Biochemist: The target is a ribbon-helix-helix antitoxin protein from a Bacteroidaceae toxin-antitoxin system.

Target sequence: MAKIIEYKTLKKRIVRAISKGNHSTKYIIEAVECELQYRDFCRAIAELQCEGIVSYSDELEGYYLTK

Starting nanobody, numbered sequentially: QVQLQESGGGLVQAGGSLRLSCAASGTTISTLNIGWYRQAPGKQREWVAGILSDGSTKYADFVKGRFTISRDNAKNTVFLQMNSLKPEDTAVYYCNRLDRGISLGGSPWGKGTQVTVSS

Predicted starting complex, target first:
């Protein structure tokens, strides 16, 4: 069962999961283990895009690091 | 199914203002994380501004305080107020979810609204 992750830590883990090759929402959520924090995930991924850290590729249907 | 419709574009002289609208149907806009994007001919679509479901806002560096994103929940609409417009702001403007990879197949882009800034 997934543990509740502090929000700043959640954002860091999302970036790490993407850097390790997890590109779909499903795989990122599984790698981070944030299934119980879907709203926090949606907020975190949106913030990371606004910060220029993460981009979404419509062609590849996945999240990637912008840097 | 959530649908977002852009409007409010037009032709304006440099230094002028426009307000773009992103009207939602099929859901309550306040539950979404919405971004404005723009695409000039021959260029990649680029993020302009975002408003999160909790109301917090973010802007791309090139905005430099000229644009303001806001939300009116009663109208189920997100706005982009564009002031001090420059010819380089000329583009088709789109709104979409910032977290569009959450749905299978993403969230399709709308037709956009053309903004043309003449010198």
């Amino acid at each position: 069962m997934a543990k509740i992750i502090e929000y700043k830590t959640l954002k860091k883990r999302i970036v790490r999961a993407i850097s390790k090759g997890n590109h779909s929402t499903k795989y990122i959520i599984e790698a981070v283990e944030c299934e119980l924090q879907y709203r926090d995930f949606c907020r975190a991924i949106a913030e990371l895009q606004c910060e220029g850290i993460v981009s979404y590729s419509d062609e590849l249907e996945g999240y990637y690091l912008t840097k | 199914q959530v649908q977002l419709q852009e409007s409010g574009g037009g032709l304006v002289q440099a230094g002028g203002s426009l307000r773009l609208s992103c009207a939602a149907s099929g859901t309550t806009i306040s539950t979404l994380n919405i971004g404005w994007y723009r695409q000039a001919p021959g260029k990649q679509r680029e993020w302009v501004a975002g408003i999160l479901s909790d109301g917090s806002t973010k802007y791309a560096d090139f905005v430099k305080g000229r644009f303001t994103i806001s939300r009116d929940n009663a109208k189920n609409t997100v706005f982009l107020q564009m002031n001090s417009l420059k010819p380089e702001d000329t583009a088709v403007y789109y709104c979409n979810r910032l977290d569009r990879g959450i749905s299978l197949g993403g969230s399709p882009w709308g037709k956009g609204t053309q903004v043309t800034v003449s010198s």

Structural biologist: Every structure and outcome here is a computed prediction, not an experimental measurement.

Biochemist: The first step is D54Q. The binder's Asp54, in CDR2, forms a salt bridge with target Arg43. Is the edit likely to hurt?

Structural biologist: No, predicted binding stays about the same. Gln54 only grazes Arg43, and binder Leu52 loses contact with it, so the bridge seems dispensable. We keep the starting design as the parent sequence.

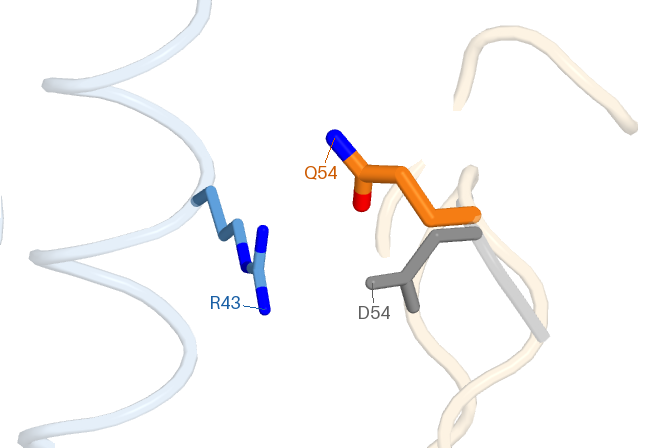
D54Q beside target Arg43, with the old side chain gray, the new one orange and the target blue. These views use one predicted model apiece and draw its polar contacts as dashes; only those that persist from model to model count as bonds in the text.

Biochemist: Binder Asn33, in CDR1, rests against target Ala46. Does N33G gain or lose affinity?

Structural biologist: Likely neither. Gly33 makes no lasting contact and some others slip, but binder Leu52 reaches Ala46 and binder Asp99 meets target Cys42, perhaps compensating. Asn33 stays.

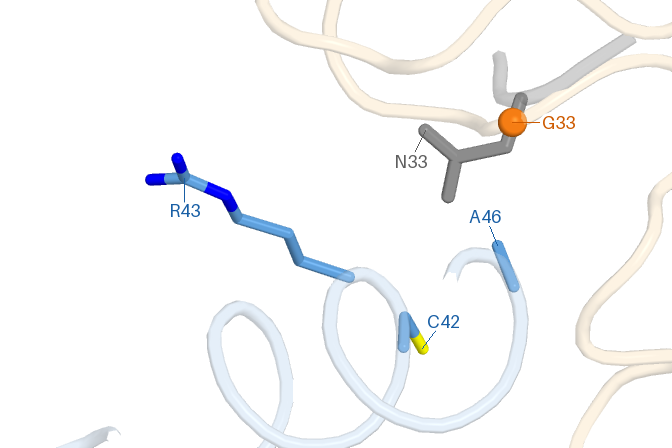
N33G with target Cys42, Arg43 and Ala46.

Biochemist: Binder Arg100, in CDR3, lies against target Tyr56 and forms a salt bridge with target Asp58. If I introduce R100M, does binding go down?

Structural biologist: No, it is predicted to hold steady. Methionine keeps the Tyr56 contact without the bridge, suggesting that a long side chain suffices. Arg100 stays.

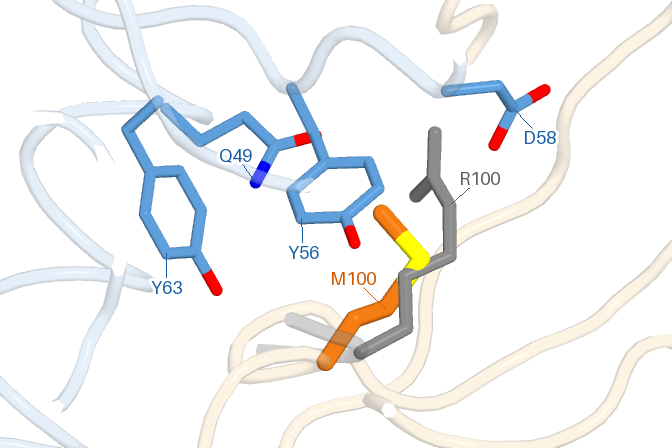
R100M with target Tyr56, Asp58 and Tyr63.

Biochemist: Binder Gly106, in CDR3, has no stable target contact. Does G106M improve affinity?

Structural biologist: No, modelled affinity is steady. Methionine finds no lasting partner either, so we leave it out.

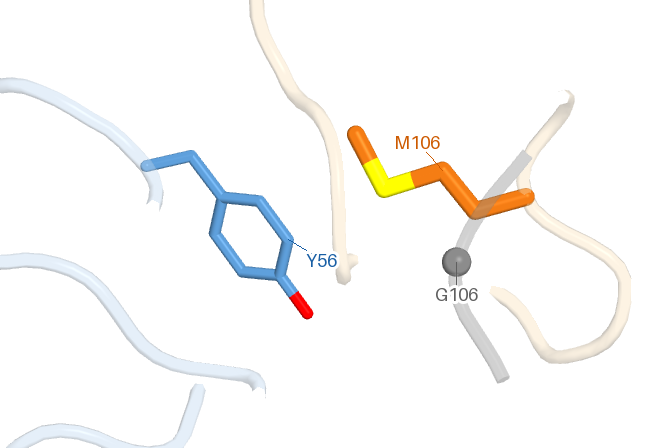
G106M near target Tyr56.

Biochemist: Would G106F, at that same non-contacting glycine, beat the parent sequence?

Structural biologist: Probably not; they are predicted to be even. The ring stays unengaged, while the backbone hydrogen bond to target Tyr63 passes from binder Gly101 to Arg100. Extra bulk here apparently adds nothing, and Gly106 stays.

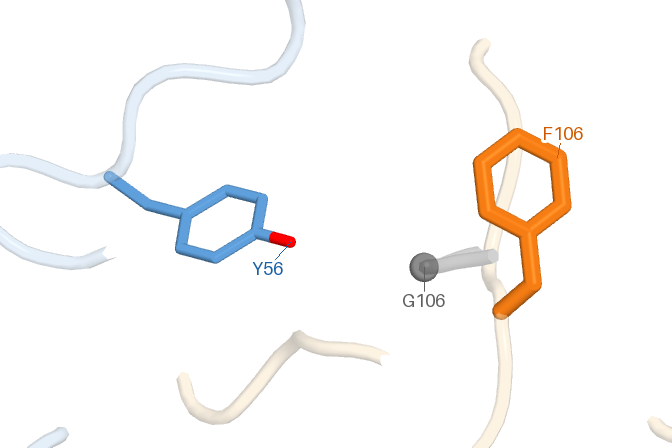
G106F near target Tyr56.

Biochemist: Binder Leu32, in CDR1, makes no regular contact with the target. Is L32P likely to hurt?

Structural biologist: No, the interaction probably stays the same. Proline also stays clear of the target, and the loop seems to tolerate its rigidity. We keep Leu32.

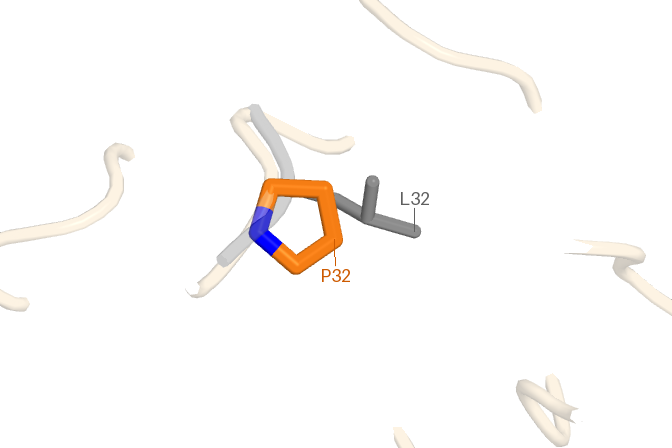
L32P, with no target residue close enough to draw.

Biochemist: Binder Leu98, in CDR3, touches target Ala46 and Cys50, and its backbone hydrogen-bonds to target Gln49. How do you assess L98W?

Structural biologist: It is likely to lose affinity. The variant has no reliable modelled placement, so new contacts are unknown. Tryptophan may be too large for this spot against the target helix. Leu98 stays.

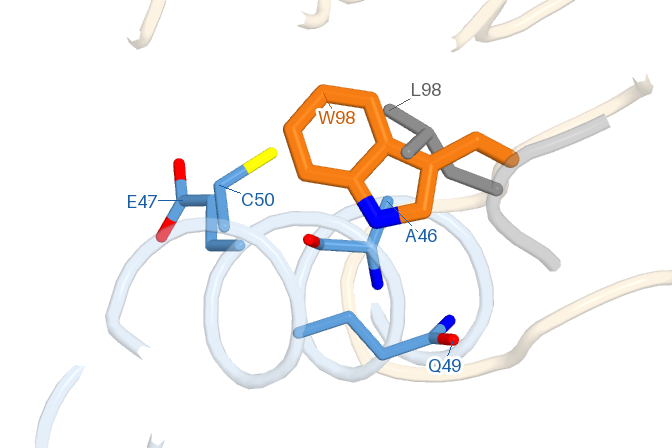
L98W laid onto the parent sequence's pose, with target Ala46, Gln49 and Cys50.

Biochemist: If I introduce L32I, back at the binder leucine that lacks target contacts, does binding go down?

Structural biologist: No, it holds in the prediction. Isoleucine doesn't engage the target either, which fits a position outside the interface. The parent sequence is unchanged.

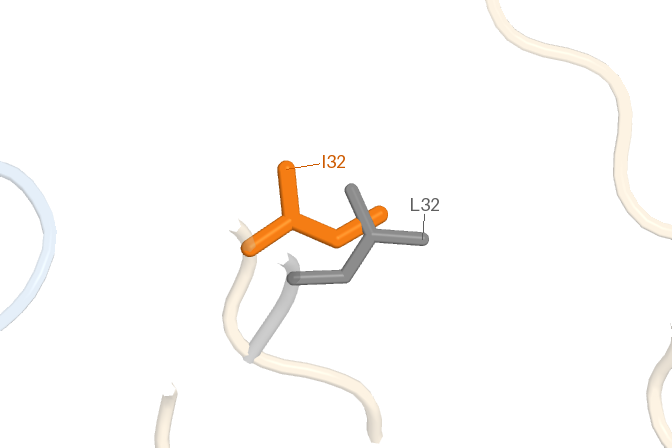
L32I, with no target residue within drawing range.

Biochemist: Binder Asp99, in CDR3, just brushes target Cys42, Ile45, Gln49 and Tyr63. Does D99L improve affinity?

Structural biologist: No, predicted affinity drops sharply, and no dependable binding arrangement emerges. Such light contacts don't explain the loss; the small, polar aspartate may help shape the loop. It stays.

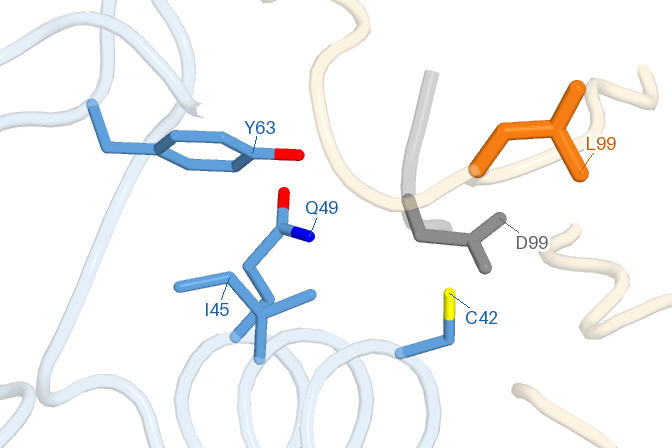
D99L laid onto the parent sequence's pose, with target Cys42, Ile45, Gln49 and Tyr63.

Biochemist: Binder Ile102, in CDR3, sits against target Tyr38, Phe41 and Cys42. Would I102Q beat the parent sequence?

Structural biologist: Yes, by a large predicted margin. Gln102 trades that packing for a hydrogen bond to Tyr38. Binder Leu52, Asp54 and Asp99 also gain packing against target Ala46, Arg43 and Cys42, respectively. A polar tip may let the nanobody seat better along the helix. I102Q enters the parent sequence.

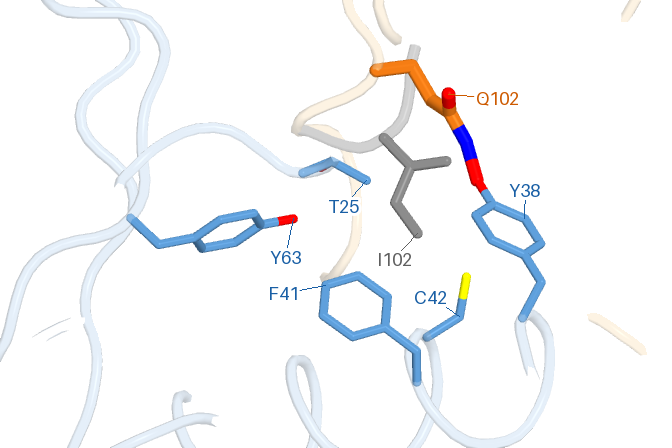
I102Q with target Tyr38, Phe41 and Cys42.

Biochemist: Binder Ser53, in CDR2, skims target Arg43. Is S53T likely to hurt?

Structural biologist: Yes, it is predicted to hurt badly. Thr53 has no lasting contact, and the packing just gained by binder Leu52 and Asp54 disappears. The added methyl may push CDR2 out of position. Ser53 stays.

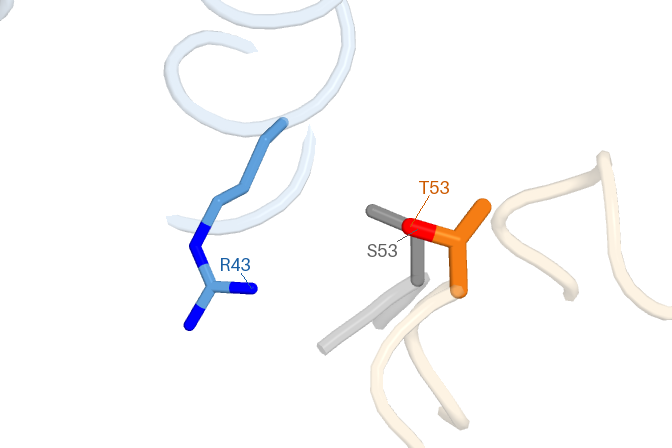
S53T near target Arg43.

Biochemist: Binder Asp99 now rests against target Cys42. Does D99I gain or lose affinity?

Structural biologist: It is likely to lose a great deal, with no trustworthy placement on the target. As with leucine, a branched hydrophobic side chain seems unable to replace this aspartate, so we keep it.

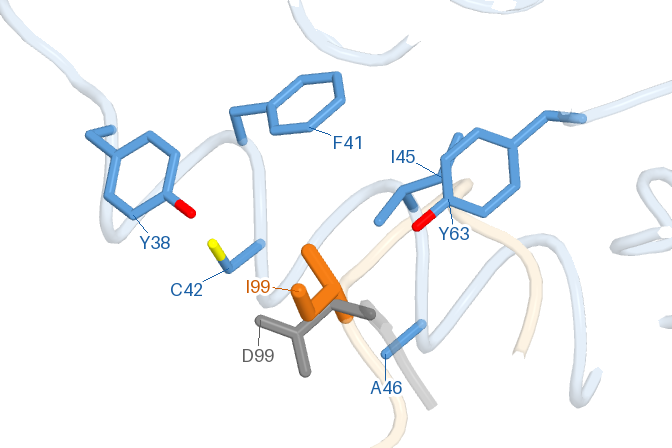
D99I laid onto the parent sequence's pose, with target Cys42, Ile45 and Tyr63.

Biochemist: Binder Lys58, in CDR2, contacts target Cys50. If I introduce K58R, does binding go down?

Structural biologist: No, predicted binding holds. Arginine keeps that contact and adds a salt bridge to target Glu47, while binder Gly101 loses its hydrogen bond to target Tyr63. Surface salt bridges compete with water, which may limit the benefit. The edit is not kept.

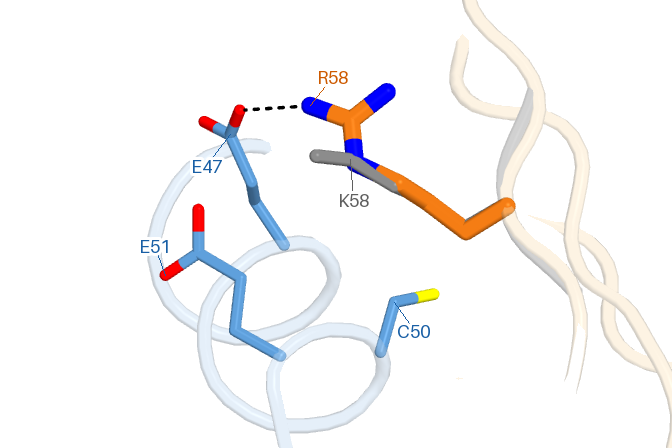
K58R with target Glu47 and Cys50.

Biochemist: The backbone of binder Gly101, in CDR3, hydrogen-bonds to target Thr25 and Tyr63. Does G101D improve affinity?

Structural biologist: Yes, predicted affinity improves. Asp101 nestles against target Thr25 and Tyr38 and hydrogen-bonds to the latter, while binder Arg100 takes over the backbone bonds. Anchoring the loop through a side chain probably outweighs some packing lost by binder Leu52 and Leu98. G101D joins the parent sequence.

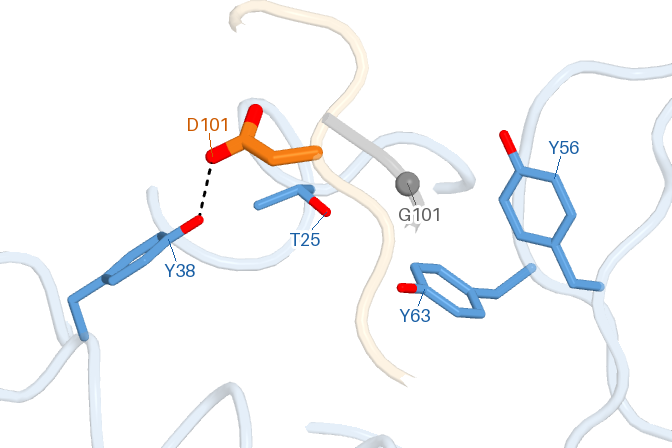
G101D with target Thr25, Tyr38 and Tyr63.

Biochemist: Binder Leu52, in CDR2, lies over target Ala46 and Glu47. Would L52T beat the parent sequence?

Structural biologist: Probably not; the predictions are about level. The shorter threonine hardly reaches either residue, and binder Asp54 comes near the like-charged Glu47. Those contacts don't explain the absence of a penalty. Leu52 stays.

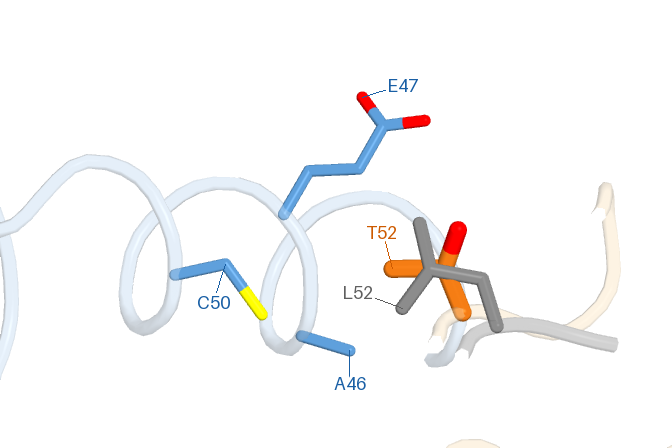
L52T with target Ala46 and Glu47.

Biochemist: Binder Lys58 still touches target Cys50. Is K58H likely to hurt?

Structural biologist: No, it is predicted to help. Histidine keeps the Cys50 contact, and binder Leu52 regains target Arg43. A compact ring may fit better than flexible lysine or arginine, though the contacts don't settle that. K58H is carried forward.

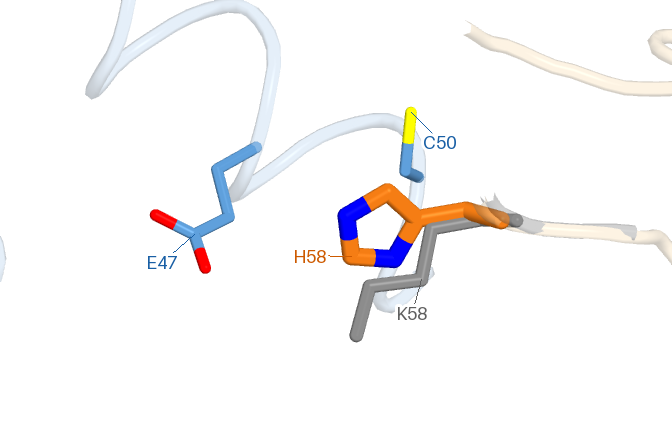
K58H with target Glu47 and Cys50.

Biochemist: Binder Asp54 has both packing and a salt bridge with target Arg43. How do you assess D54N?

Structural biologist: Affinity probably holds. Asparagine keeps the packing without the bridge, again suggesting that this charge is optional. Asp54 stays.

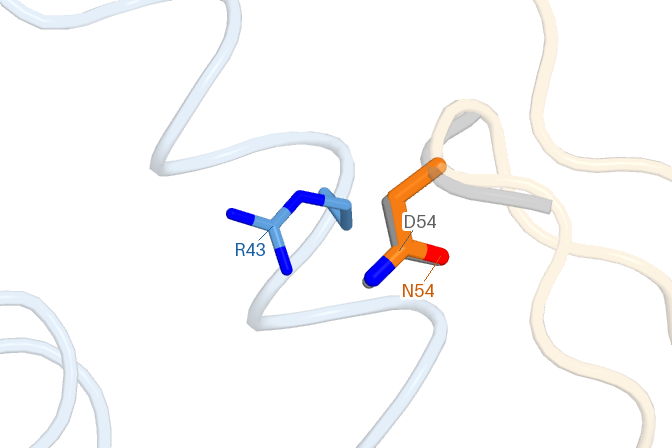
D54N beside target Arg43.

Biochemist: Binder Asp101 touches target Thr25 and hydrogen-bonds to target Tyr38. If I introduce D101R, does binding go down?

Structural biologist: No, it is predicted to stay level. Arginine also hydrogen-bonds to Tyr38, although the loop loses contacts with target Ser24 and Thr25. That bond seems to matter more than the sign of the charge. We keep Asp101.

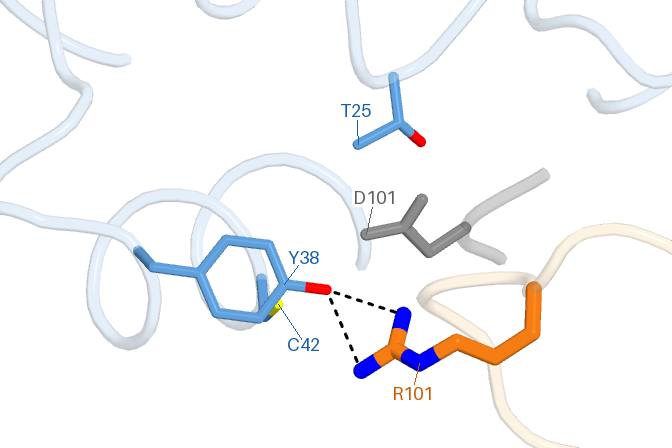
D101R with target Thr25 and Tyr38.

Biochemist: Which design comes out best overall?

Structural biologist: The one carrying I102Q, G101D and K58H. It has a confidently modelled interface and is predicted to bind far better than the start.

Final sequence: QVQLQESGGGLVQAGGSLRLSCAASGTTISTLNIGWYRQAPGKQREWVAGILSDGSTHYADFVKGRFTISRDNAKNTVFLQMNSLKPEDTAVYYCNRLDRDQSLGGSPWGKGTQVTVSS

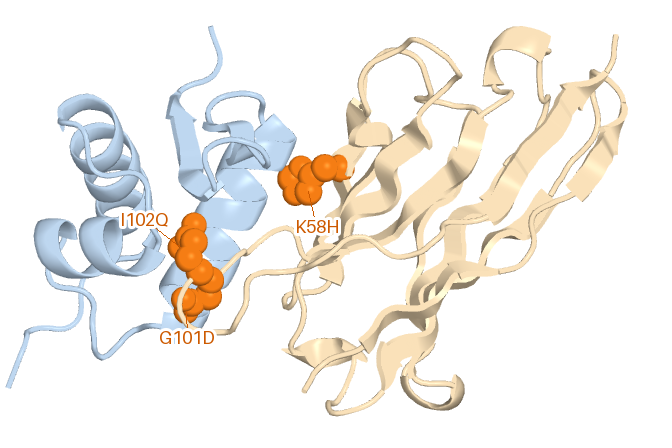
The final complex, with the target pale blue, the binder pale orange and the changed side chains as orange spheres.

Biochemist: What does this target want from a binder?

Structural biologist: The predictions favor a polar CDR3 tip, with a side chain at binder position 101 that hydrogen-bonds to target Tyr38, and glutamine at 102. In the final model, that glutamine has different partners, hydrogen-bonding to target Tyr56 and the backbone of target Thr25 and Glu61. Binder position 100 lies against Tyr56 and accepts arginine or methionine.

Along the target helix, they favor binder Leu98 against Ala46 and Gln49, binder Asp99 against Cys42, and binder His58 against Cys50, which framework Trp47 also touches. Salt bridges to target Arg43, Glu47 and Asp58 appear optional, and the edits at binder positions 32, 33, 52 and 106 make little difference. The changes to avoid, on these predictions, are tryptophan at binder position 98, branched hydrophobic residues at 99, and even the small enlargement from serine to threonine at 53.